Substitutions in an antibody Fv directed at polyhydroxyalkanoic acid synthase

Target, polyhydroxyalkanoic acid synthase from Pseudomonadota (possibly a single domain): MAGFRVSKPYTMPVEELREAAQGLAATLEQQHGVKARWQGDSVRIKGAGVDGELSFEGGVVDVSVRLGLLASAFKGVLENEVRRYLDEYIT

Starting Fv, numbered sequentially along each chain: VH: QVQLVQSGAEVKKPGASVKVSCKASGYTSTSYKFHWVRQAPGQGLEWMGRIKSTNGATKYAPRLQDRVTMTRDTSTSTVYMELSSLRSEDTAVYYCASGHLALNYWGQGTTVTVSS VL: DVVMTQSPLSLPVTLGQPASISCKSSQSPYDFFGLTFLNWFQQRPGQSPRRLIYQISNRAPGVPDRFSGSGSGTDFTLKISRVEAEDVGVYYCLQTRGGSGLFGQGTRLEIK

Backbone model:
């Protein structure tokens, strides 16, 4: 099973990060038909051959993604986009 | 509360350069993105570029990238915008704005007048 | 190449009546994840701009609930349910994408 994990420390206000993560999860549910399950400052996003988890506990954003067989062809693109997003928006 | 305080008004001749400063206070960390936005008299807002305070990385509007330089001094929590080869159409109020996801905080603006 | 187009550019409104301002992107503003950072700003006469709406529909702290934002595709809207005298000013949409920003031309709201 293909996958990747990316993490980045943050110093920005956690309230701003929580709002961004909630917006991201809602958008993914609506546009890609995935399900988001929240538990504290962690969300599990599942569907369309993707099983992902985003957490921002302890001052670190941690993104973990596992890809089904067909979705694994997108691993490089998806990982690059996640890294680009963290670099641009997490401070 | 975060405050952005900009340097005072400037009068310049065509062909000169201007360097406007923006000092940030009230942040709990030094990690911020700073945007520069200008507004010519009677005109709308024009995004000029942004600088990341952590590493100095910049992005400039294509129309200005040959004339604009943004820098920072982390020891004083200050960012700078320098515009060279000034012309009369560069007469404007220059704003700095800051925030992590949206432009949450705005400076008071700096009037730059370019006249002969 | 991306252009943000606002309409109307001038909006005279009677006190207490609704107002609606449109902002259109010439290309899809959504990123890989389907997000766009489409924001709305108000600039009162003689003042710096202030944030009203971020990420299409989220009201900034201290912004009255008569302001709302919406949008889909390339079309975005700012609505004021009942215009008050303090709402006079110029309204701008801003798209930020990949670290770059692009403003609409502005809509001047006036009380008639």
């Amino acid at each position: 099973m293909a996958g990747f994990r990316v993490s980045k420390p943050y110093t920005m206000p956690v309230e701003e990060l929580r709002e961004a993560a909630q917006g991201l999860a809602a958008t993914l549910e609506q546009q890609h038909g995935v399900k988001a399950r929240w538990q504290g400052d962690s969300v599990r996003i599942k569907g369309a051959g993707v099983d992902g988890e985003l957490s921002f506990e302890g001052g670190v954003v941690d993104v973990s993604v596992r890809l089904g067989l067909l979705a694994s062809a997108f691993k490089g693109v998806l990982e690059n986009e996640v890294r680009r997003y963290l670099d641009e928006y997490i401070t | 509360q975060v405050q952005l305080v900009q340097s005072g008004a400037e009068v310049k001749k065509p062909g000169a350069s201007v360097k406007v400063s923006c000092k940030a206070s009230g942040y709990t960390s030094t990690s911020y993105k700073f945007h520069w936005v200008r507004q010519a008299p009677g005109q709308g807002l024009e995004w000029m570029g942004r600088i990341k305070s952590t590493n100095g990385a910049t992005k400039y509007a294509p129309r200005l990238q040959d004339r604009v330089t943004m820098t920072r001094d982390t020891s004083t929590s200050t960012v700078y915008m320098e515009l060279s080869s000034l012309r009369s159409e560069d007469t404007a109020v220059y704003y700095c704005a800051s925030g992590h996801l949206a432009l949450n905080y705005w400076g008071q603006g700096t009037t730059v007048t370019v006249s002969s | 190449d991306v252009v943000m187009t606002q309409s109307p550019l001038s909006l005279p409104v009677t006190l207490g009546q609704p107002a609606s301002i449109s902002c259109k992107s010439s290309q899809s503003p959504y990123d890989f994840f389907g997000l766009t950072f489409l924001n709305w700003f108000q600039q009162r006469p003689g003042q710096s701009p202030r944030r009203l709406i971020y990420q299409i529909s989220n009201r900034a702290p201290g912004v009255p609930d008569r302001f709302s934002g919406s949008g889909s595709g390339t079309d975005f809207t700012l609505k004021i349910s009942r215009v008050e005298a303090e709402d006079v000013g110029v309204y701008y949409c801003l798209q930020t994408r990949g670290g770059s920003g692009l403003f609409g031309q502005g809509t001047r709201l006036e009380i008639k």

Every structure and effect described here comes from computational prediction, and none has been measured.

Candidate 1. Light-chain Phe32Met+Phe37Asn+Gly99Val alters two CDR-L1 aromatics and a CDR-L3 glycine. Phe32 packs against target Val77, Leu78 and Glu81, Phe37 meets target Tyr85 and Tyr89, and Gly99 grazes target Glu88. In this variant, predicted recognition of the target is far poorer. No reliable pose emerges, so lost aromatic packing and crowding by valine are only possible explanations.

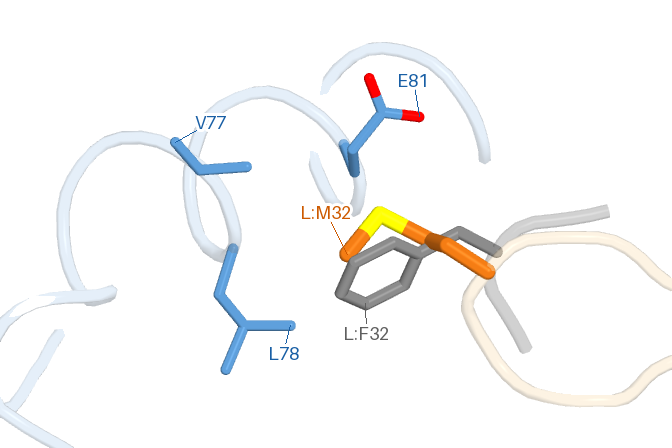
Light-chain Phe32Met with target Val77, Leu78 and Glu81; in close-ups the old side chain is gray, the new one orange and the target's residues blue. These views use one predicted model apiece and draw its polar contacts as dashes; the discussion ignores those that don't recur across predictions.

Candidate 2. Heavy-chain Lys33Gly accompanies light-chain Phe32Leu. Lys33, in CDR-H1, forms a salt bridge and a backbone hydrogen bond with target Glu88, while Phe32 covers the patch around target Leu78. Scoring suggests poorer binding. The complex is again too uncertain to read, although glycine cannot supply the lysine's reach or charge.

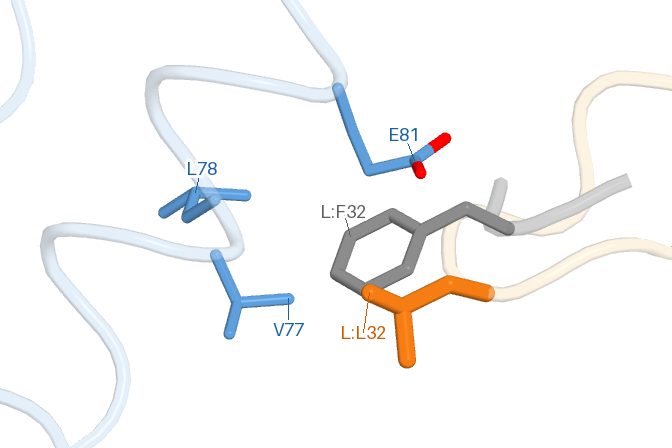
Light-chain Phe32Leu with target Val77, Leu78 and Glu81.

Candidate 3. In heavy-chain Thr28Ser+His100Asn, the threonine has no stable contact, whereas His100 of CDR-H3 lies against target Met12 and hydrogen-bonds to target Thr91. Scoring places the candidate about level with the template, here the starting design, which is kept. Ser28 stays unengaged and Asn100 reproduces both histidine contacts, suggesting that a small amide can stand in for the ring.

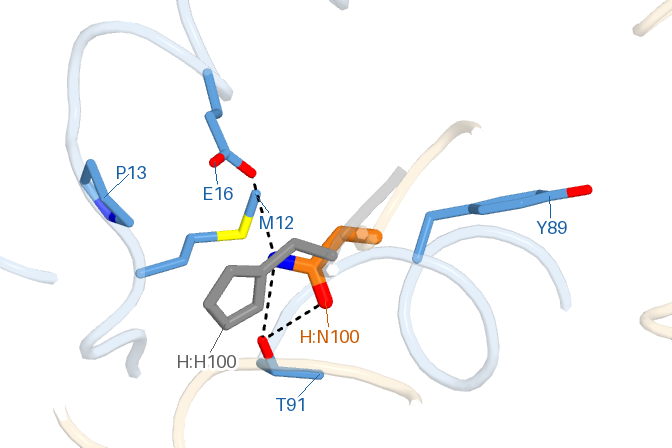
Heavy-chain His100Asn with target Met12, Pro13, Glu16, Tyr89 and Thr91.

Candidate 4. Heavy-chain Ser31Gly is paired with light-chain Leu35Phe. Ser31 brushes target Thr11 and Thr91, and Leu35 packs against target Leu24, Thr27 and Tyr85. The Fv is predicted to end up binding about as well as before, and the template stands. The Gly31 backbone hydrogen-bonds to target Thr91, and Phe35 trades target Tyr85 for Gly23. Hydrogen bonds to target Thr11 and Glu16 disappear elsewhere, perhaps cancelling any gain.

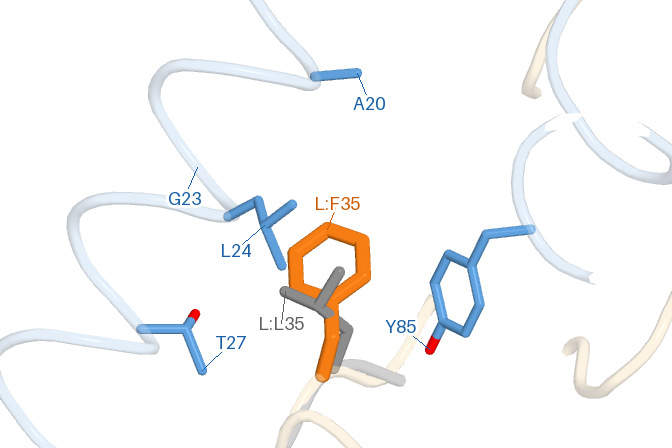
Light-chain Leu35Phe with target Ala20, Gly23, Leu24, Thr27 and Tyr85.

Candidate 5. Heavy-chain Arg50Pro joins light-chain Phe32Leu+Gly34Glu. Arg50 of CDR-H2 forms a salt bridge with target Glu88, Phe32 sits on the Leu78 patch, and Gly34 skims target Thr27 and Gln31. The computed effect on binding is roughly neutral, leaving the template unchanged. Heavy-chain Pro50 and Lys33 both lack the Glu88 bridge, but CDR-H1 gains packing on target Thr11 and Pro13, which may compensate. Glu34 contributes little contact, and Leu32 retains target Leu78 and Glu81. This tolerance of leucine points to Lys33Gly as the likelier liability in candidate 2.

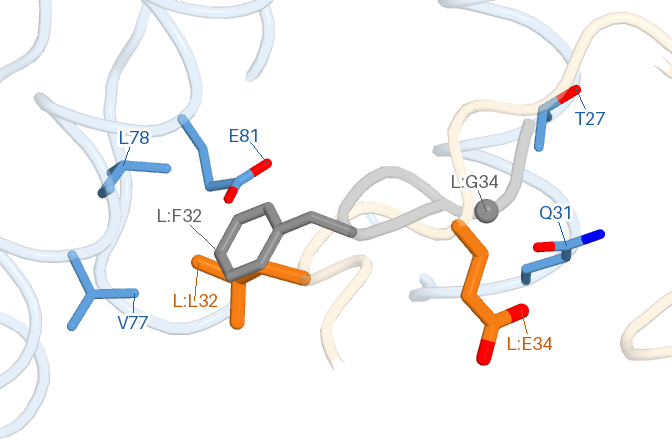
Light-chain Phe32Leu+Gly34Glu with target Thr27, Gln31, Val77, Leu78 and Glu81.

Candidate 6. Light-chain Phe33Leu+Leu35Phe swaps two CDR-L1 side chains. Phe33 packs broadly against target Leu24, Leu28, Glu81, Val82 and Tyr85, with Leu35 sharing Leu24 and Tyr85. In silico, affinity declines relative to the template. No dependable pose is obtained. Since Leu35Phe is tolerated in candidate 4, the probable cause is that leucine underfills the largely hydrophobic site of Phe33.

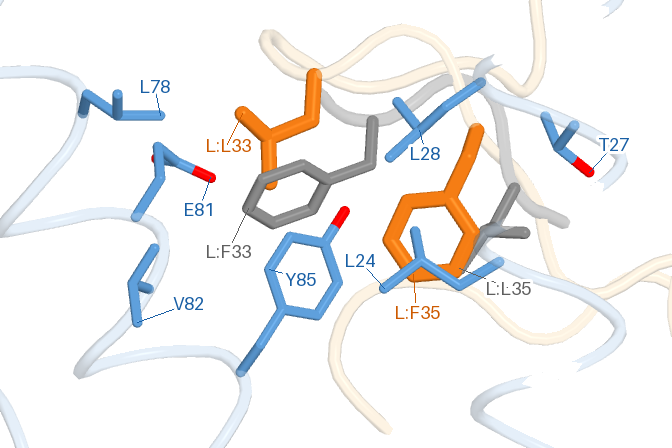
Light-chain Phe33Leu+Leu35Phe with target Leu24, Thr27, Leu28, Leu78, Glu81, Val82 and Tyr85.

Candidate 7. Heavy-chain Tyr32Leu is combined with light-chain Leu35Phe+Thr96Asp. Only Leu35, against target Leu24, Thr27 and Tyr85, has steady contacts beforehand. Predicted recognition of the target is better, and this variant becomes the template. Asp96 in CDR-L3 packs against and hydrogen-bonds to target Tyr89, a natural partner for a carboxylate, and heavy-chain Lys59 gains a salt bridge to target Glu88. Leu32 remains unengaged and Phe35 packs as in candidate 4, making Asp96 a plausible but unproven source of the gain.

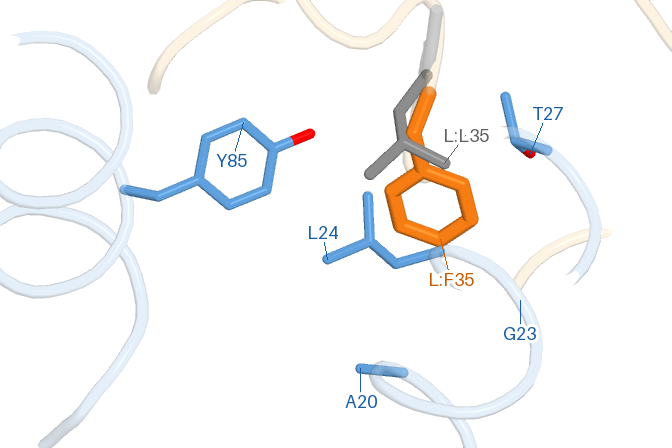
Light-chain Leu35Phe with target Ala20, Gly23, Leu24, Thr27 and Tyr85.

Candidate 8. Heavy-chain Ser31Gly+His100Asn brings together two earlier substitutions. In the current template, Ser31 hydrogen-bonds to target Thr11 and Thr91, while His100 packs against target Met12 and Pro13 and also bonds to Thr91. Scoring suggests much better binding, and both substitutions are carried into a new template. The pose changes: Gly31 binds both threonines through its backbone, Asn100 rests on target Tyr89 and bonds to its backbone, and heavy-chain Tyr27 reaches target Met12 and Pro13. Heavy-chain Lys33 leaves Glu88 for Tyr89 and Thr91. Smaller residues may let the loops seat more closely. Both appeared in neutral candidates before, so the benefit seems to depend on their pairing or background.

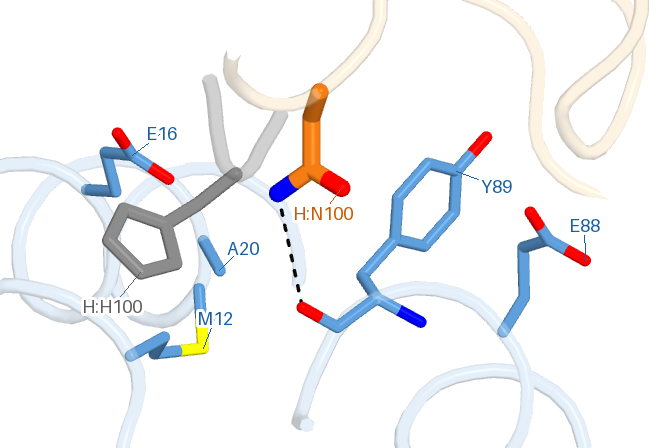
Heavy-chain His100Asn with target Met12, Glu16, Glu88 and Tyr89, the old binder overlaid on the new pose.

Candidate 9. Heavy-chain Lys33Thr accompanies light-chain Gly99Phe. Lys33 hydrogen-bonds to target Thr91 and the Tyr89 backbone, and the Gly99 backbone also bonds to Tyr89. Scoring places the pair far below the template. Thr33 scarcely reaches Thr91, and Phe99 packs against target Glu88 and Tyr89 without the hydrogen bond. The Fv repositions and loses the heavy-chain Lys59 salt bridge, so shortened reach, added bulk or both may be responsible.

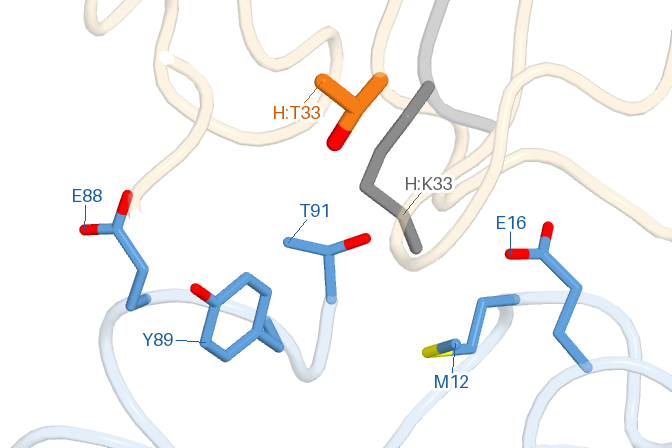
Heavy-chain Lys33Thr with target Met12, Glu16, Glu88, Tyr89 and Thr91.

Candidate 10. Heavy-chain Tyr105Asn is paired with light-chain Tyr54Phe. Tyr105 only grazes target Glu16, while Tyr54, a framework residue, packs against target Glu19 and hydrogen-bonds to target Gln22. The Fv is predicted to end up binding worse. Asn105 has no stable contact, and Phe54 keeps the packing but cannot bond to Gln22. The missing hydroxyl may help explain a shifted pose in which heavy-chain Tyr27 leaves target Met12 and Pro13.

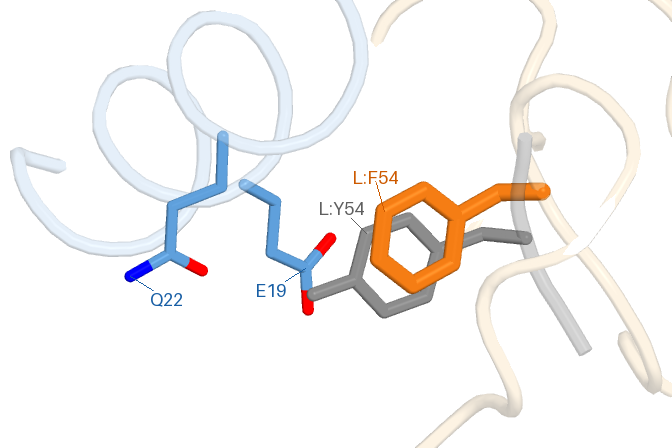
Light-chain Tyr54Phe with target Glu19 and Gln22.

Candidate 11. Heavy-chain Lys33Ile joins light-chain Gly98Asp. Lys33 bonds to target Tyr89 and Thr91, and Gly98 lies at the edge of target Glu88 and Tyr89. The computed effect on binding is detrimental. Ile33 packs against Thr91 without hydrogen bonding. Asp98 gains a backbone bond to Tyr89 but brings negative charge close to Glu88, and that repulsion may compound the loss of the lysine.

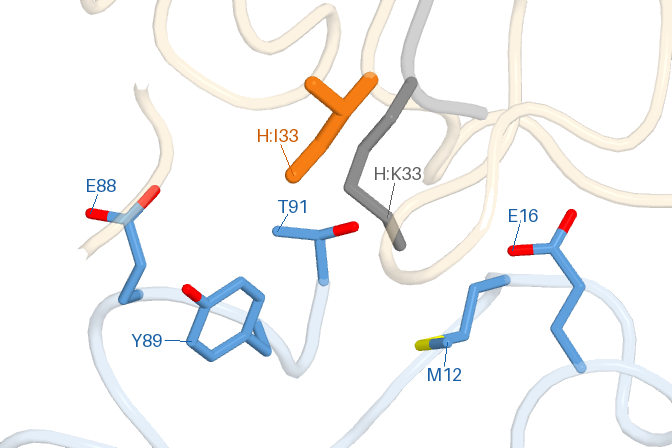
Heavy-chain Lys33Ile with target Met12, Glu16, Glu88, Tyr89 and Thr91.

Candidate 12. Heavy-chain Asn104Thr is combined with light-chain Tyr30Leu+Ser100Phe. Asn104 packs against target Glu16 and hydrogen-bonds to target Glu19, Tyr30 packs against and bonds to target Gln30, and Ser100 is unengaged. In silico, affinity falls below the template's. Thr104 hardly reaches Glu19, and neither Leu30 nor Phe100 makes steady contact. Light-chain Tyr54 also releases target Gln22, so weaker polar attachment along this helix is a possible cause.

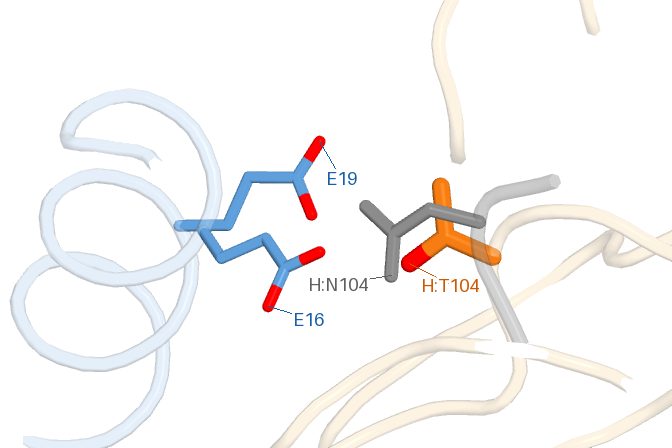
Heavy-chain Asn104Thr with target Glu16 and Glu19.

Candidate 13. Heavy-chain Thr30Pro+Gly99Ala accompanies light-chain Phe35Ser. Thr30 hydrogen-bonds to target Thr11, Gly99 brushes target Glu16, and Phe35 packs against target Thr27, Tyr85 and Tyr89. Predicted recognition of the target is far poorer. In an altered pose, Pro30 lacks the hydrogen bond, Ala99 adds no contact, and Ser35 merely skims Thr27. Removing both a polar anchor and a broad aromatic surface could account for the drop.

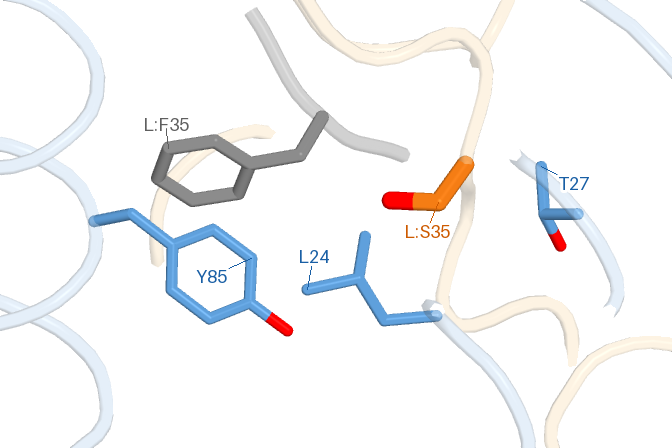
Light-chain Phe35Ser with target Leu24, Thr27 and Tyr85, the old binder overlaid on the new pose.

Candidate 14. Heavy-chain Thr54Asn+Ala57Asp, in CDR-H2, joins light-chain Tyr30Leu. Thr54 rests on target Thr91, Ala57 is unengaged, and Tyr30 holds target Gln30. Scoring suggests essentially unchanged binding, and the template is retained. Asn54 keeps only marginal contact, Asp57 and Leu30 have no steady partners, and heavy-chain Lys33 switches its hydrogen bonding to the target Glu88 backbone. The lost contacts appear dispensable, which shifts suspicion in candidate 12 toward Asn104Thr or Ser100Phe.

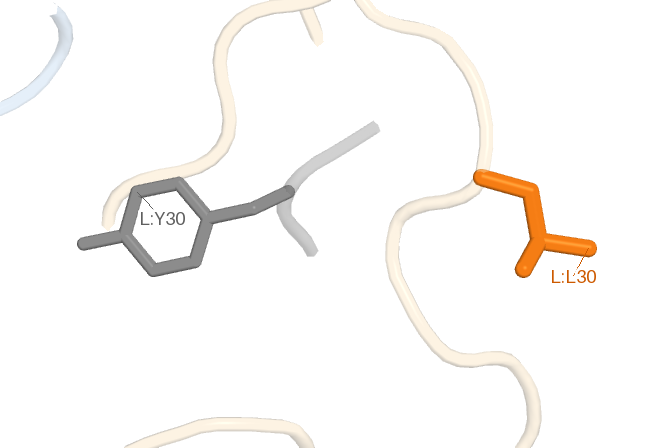
Light-chain Tyr30Leu, the old binder overlaid on the new pose, with no target residue near enough to draw.

Candidate 15. In heavy-chain Lys33Arg+Gly99Lys, the original lysine bonds to target Tyr89 and Thr91, and the glycine lies just within reach of target Glu16. Scoring places the candidate far below the template. Arg33 forms a salt bridge with target Glu88, but Lys99 finds no partner, and the pose moves, detaching heavy-chain Asn100 from Tyr89. Larger side chains may disturb the seating of the loops more than a salt bridge can repay.

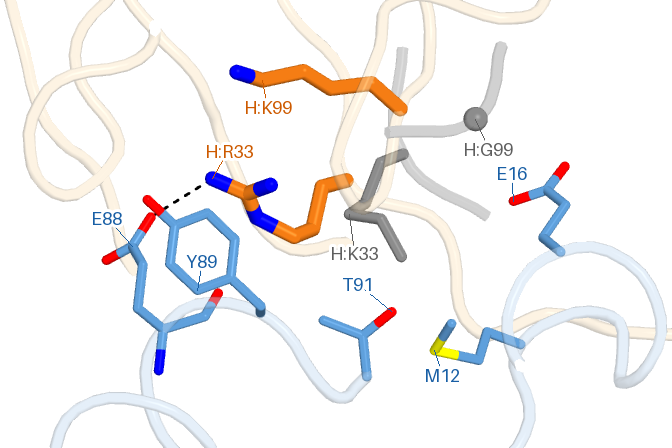
Heavy-chain Lys33Arg+Gly99Lys with target Met12, Glu16, Glu88, Tyr89 and Thr91.

Candidate 16. Heavy-chain Tyr27Trp+Leu32Phe is combined with light-chain Tyr54Met. Tyr27 bonds to the target Met12 backbone and packs against Met12 and Pro13, Leu32 also meets Pro13, and Tyr54 holds target Glu19 and Gln22. The Fv is predicted to end up binding worse. The pose shifts, Trp27 disengages, Phe32 keeps Pro13, and Met54 packs against target Glu19 and Ala20. Both tyrosine hydrogen bonds are gone, a plausible cost that echoes candidate 10.

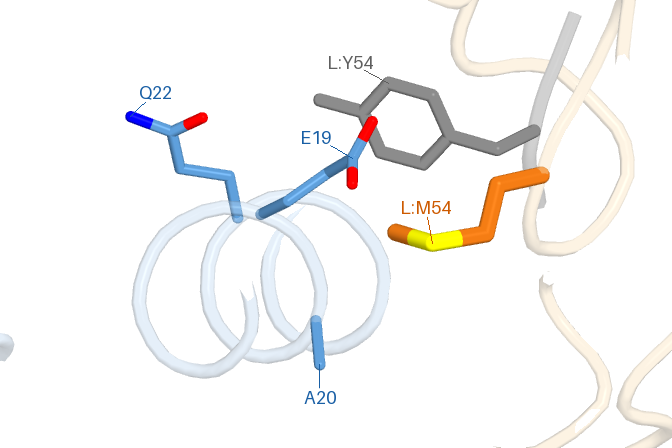
Light-chain Tyr54Met with target Glu19, Ala20 and Gln22.

The best design overall is candidate 8, carrying heavy-chain Ser31Gly+Tyr32Leu+His100Asn and light-chain Leu35Phe+Thr96Asp. Its interface is confidently modelled, and its predicted binding is far better than that of the starting Fv.

Final Fv: VH: QVQLVQSGAEVKKPGASVKVSCKASGYTSTGLKFHWVRQAPGQGLEWMGRIKSTNGATKYAPRLQDRVTMTRDTSTSTVYMELSSLRSEDTAVYYCASGNLALNYWGQGTTVTVSS VL: DVVMTQSPLSLPVTLGQPASISCKSSQSPYDFFGFTFLNWFQQRPGQSPRRLIYQISNRAPGVPDRFSGSGSGTDFTLKISRVEAEDVGVYYCLQDRGGSGLFGQGTRLEIK

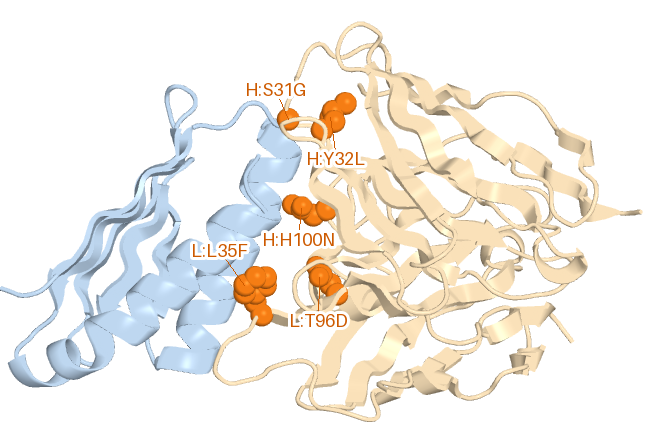
The whole final complex, with the target pale blue, the binder pale orange and side chains that differ from the start as orange spheres.

The predictions favor a binder that holds the target's Thr11–Pro13 loop and Glu88–Thr91 end together. Heavy-chain Tyr27, Thr30 and Gly31 supply packing and hydrogen bonds to the loop. Target Tyr89 is met by compact polar residues, heavy-chain Asn100 and light-chain Asp96, and target Glu88 by the positive charges of heavy-chain Arg50 and Lys59. Heavy-chain Lys33 is worth keeping, since every candidate replacing it scores lower, although its partners vary. Along the helices, the predictions favor aromatic bulk at light-chain 35, and at light-chain 33 in the starting pose, with hydrogen-bond donors at light-chain Tyr54 and heavy-chain Asn104 for target Gln22 and Glu19.

They disfavor negative charge beside target Glu88 and enlargement of Gly99 in either chain. Because substitutions are always tested in groups, these preferences for single positions remain inferences.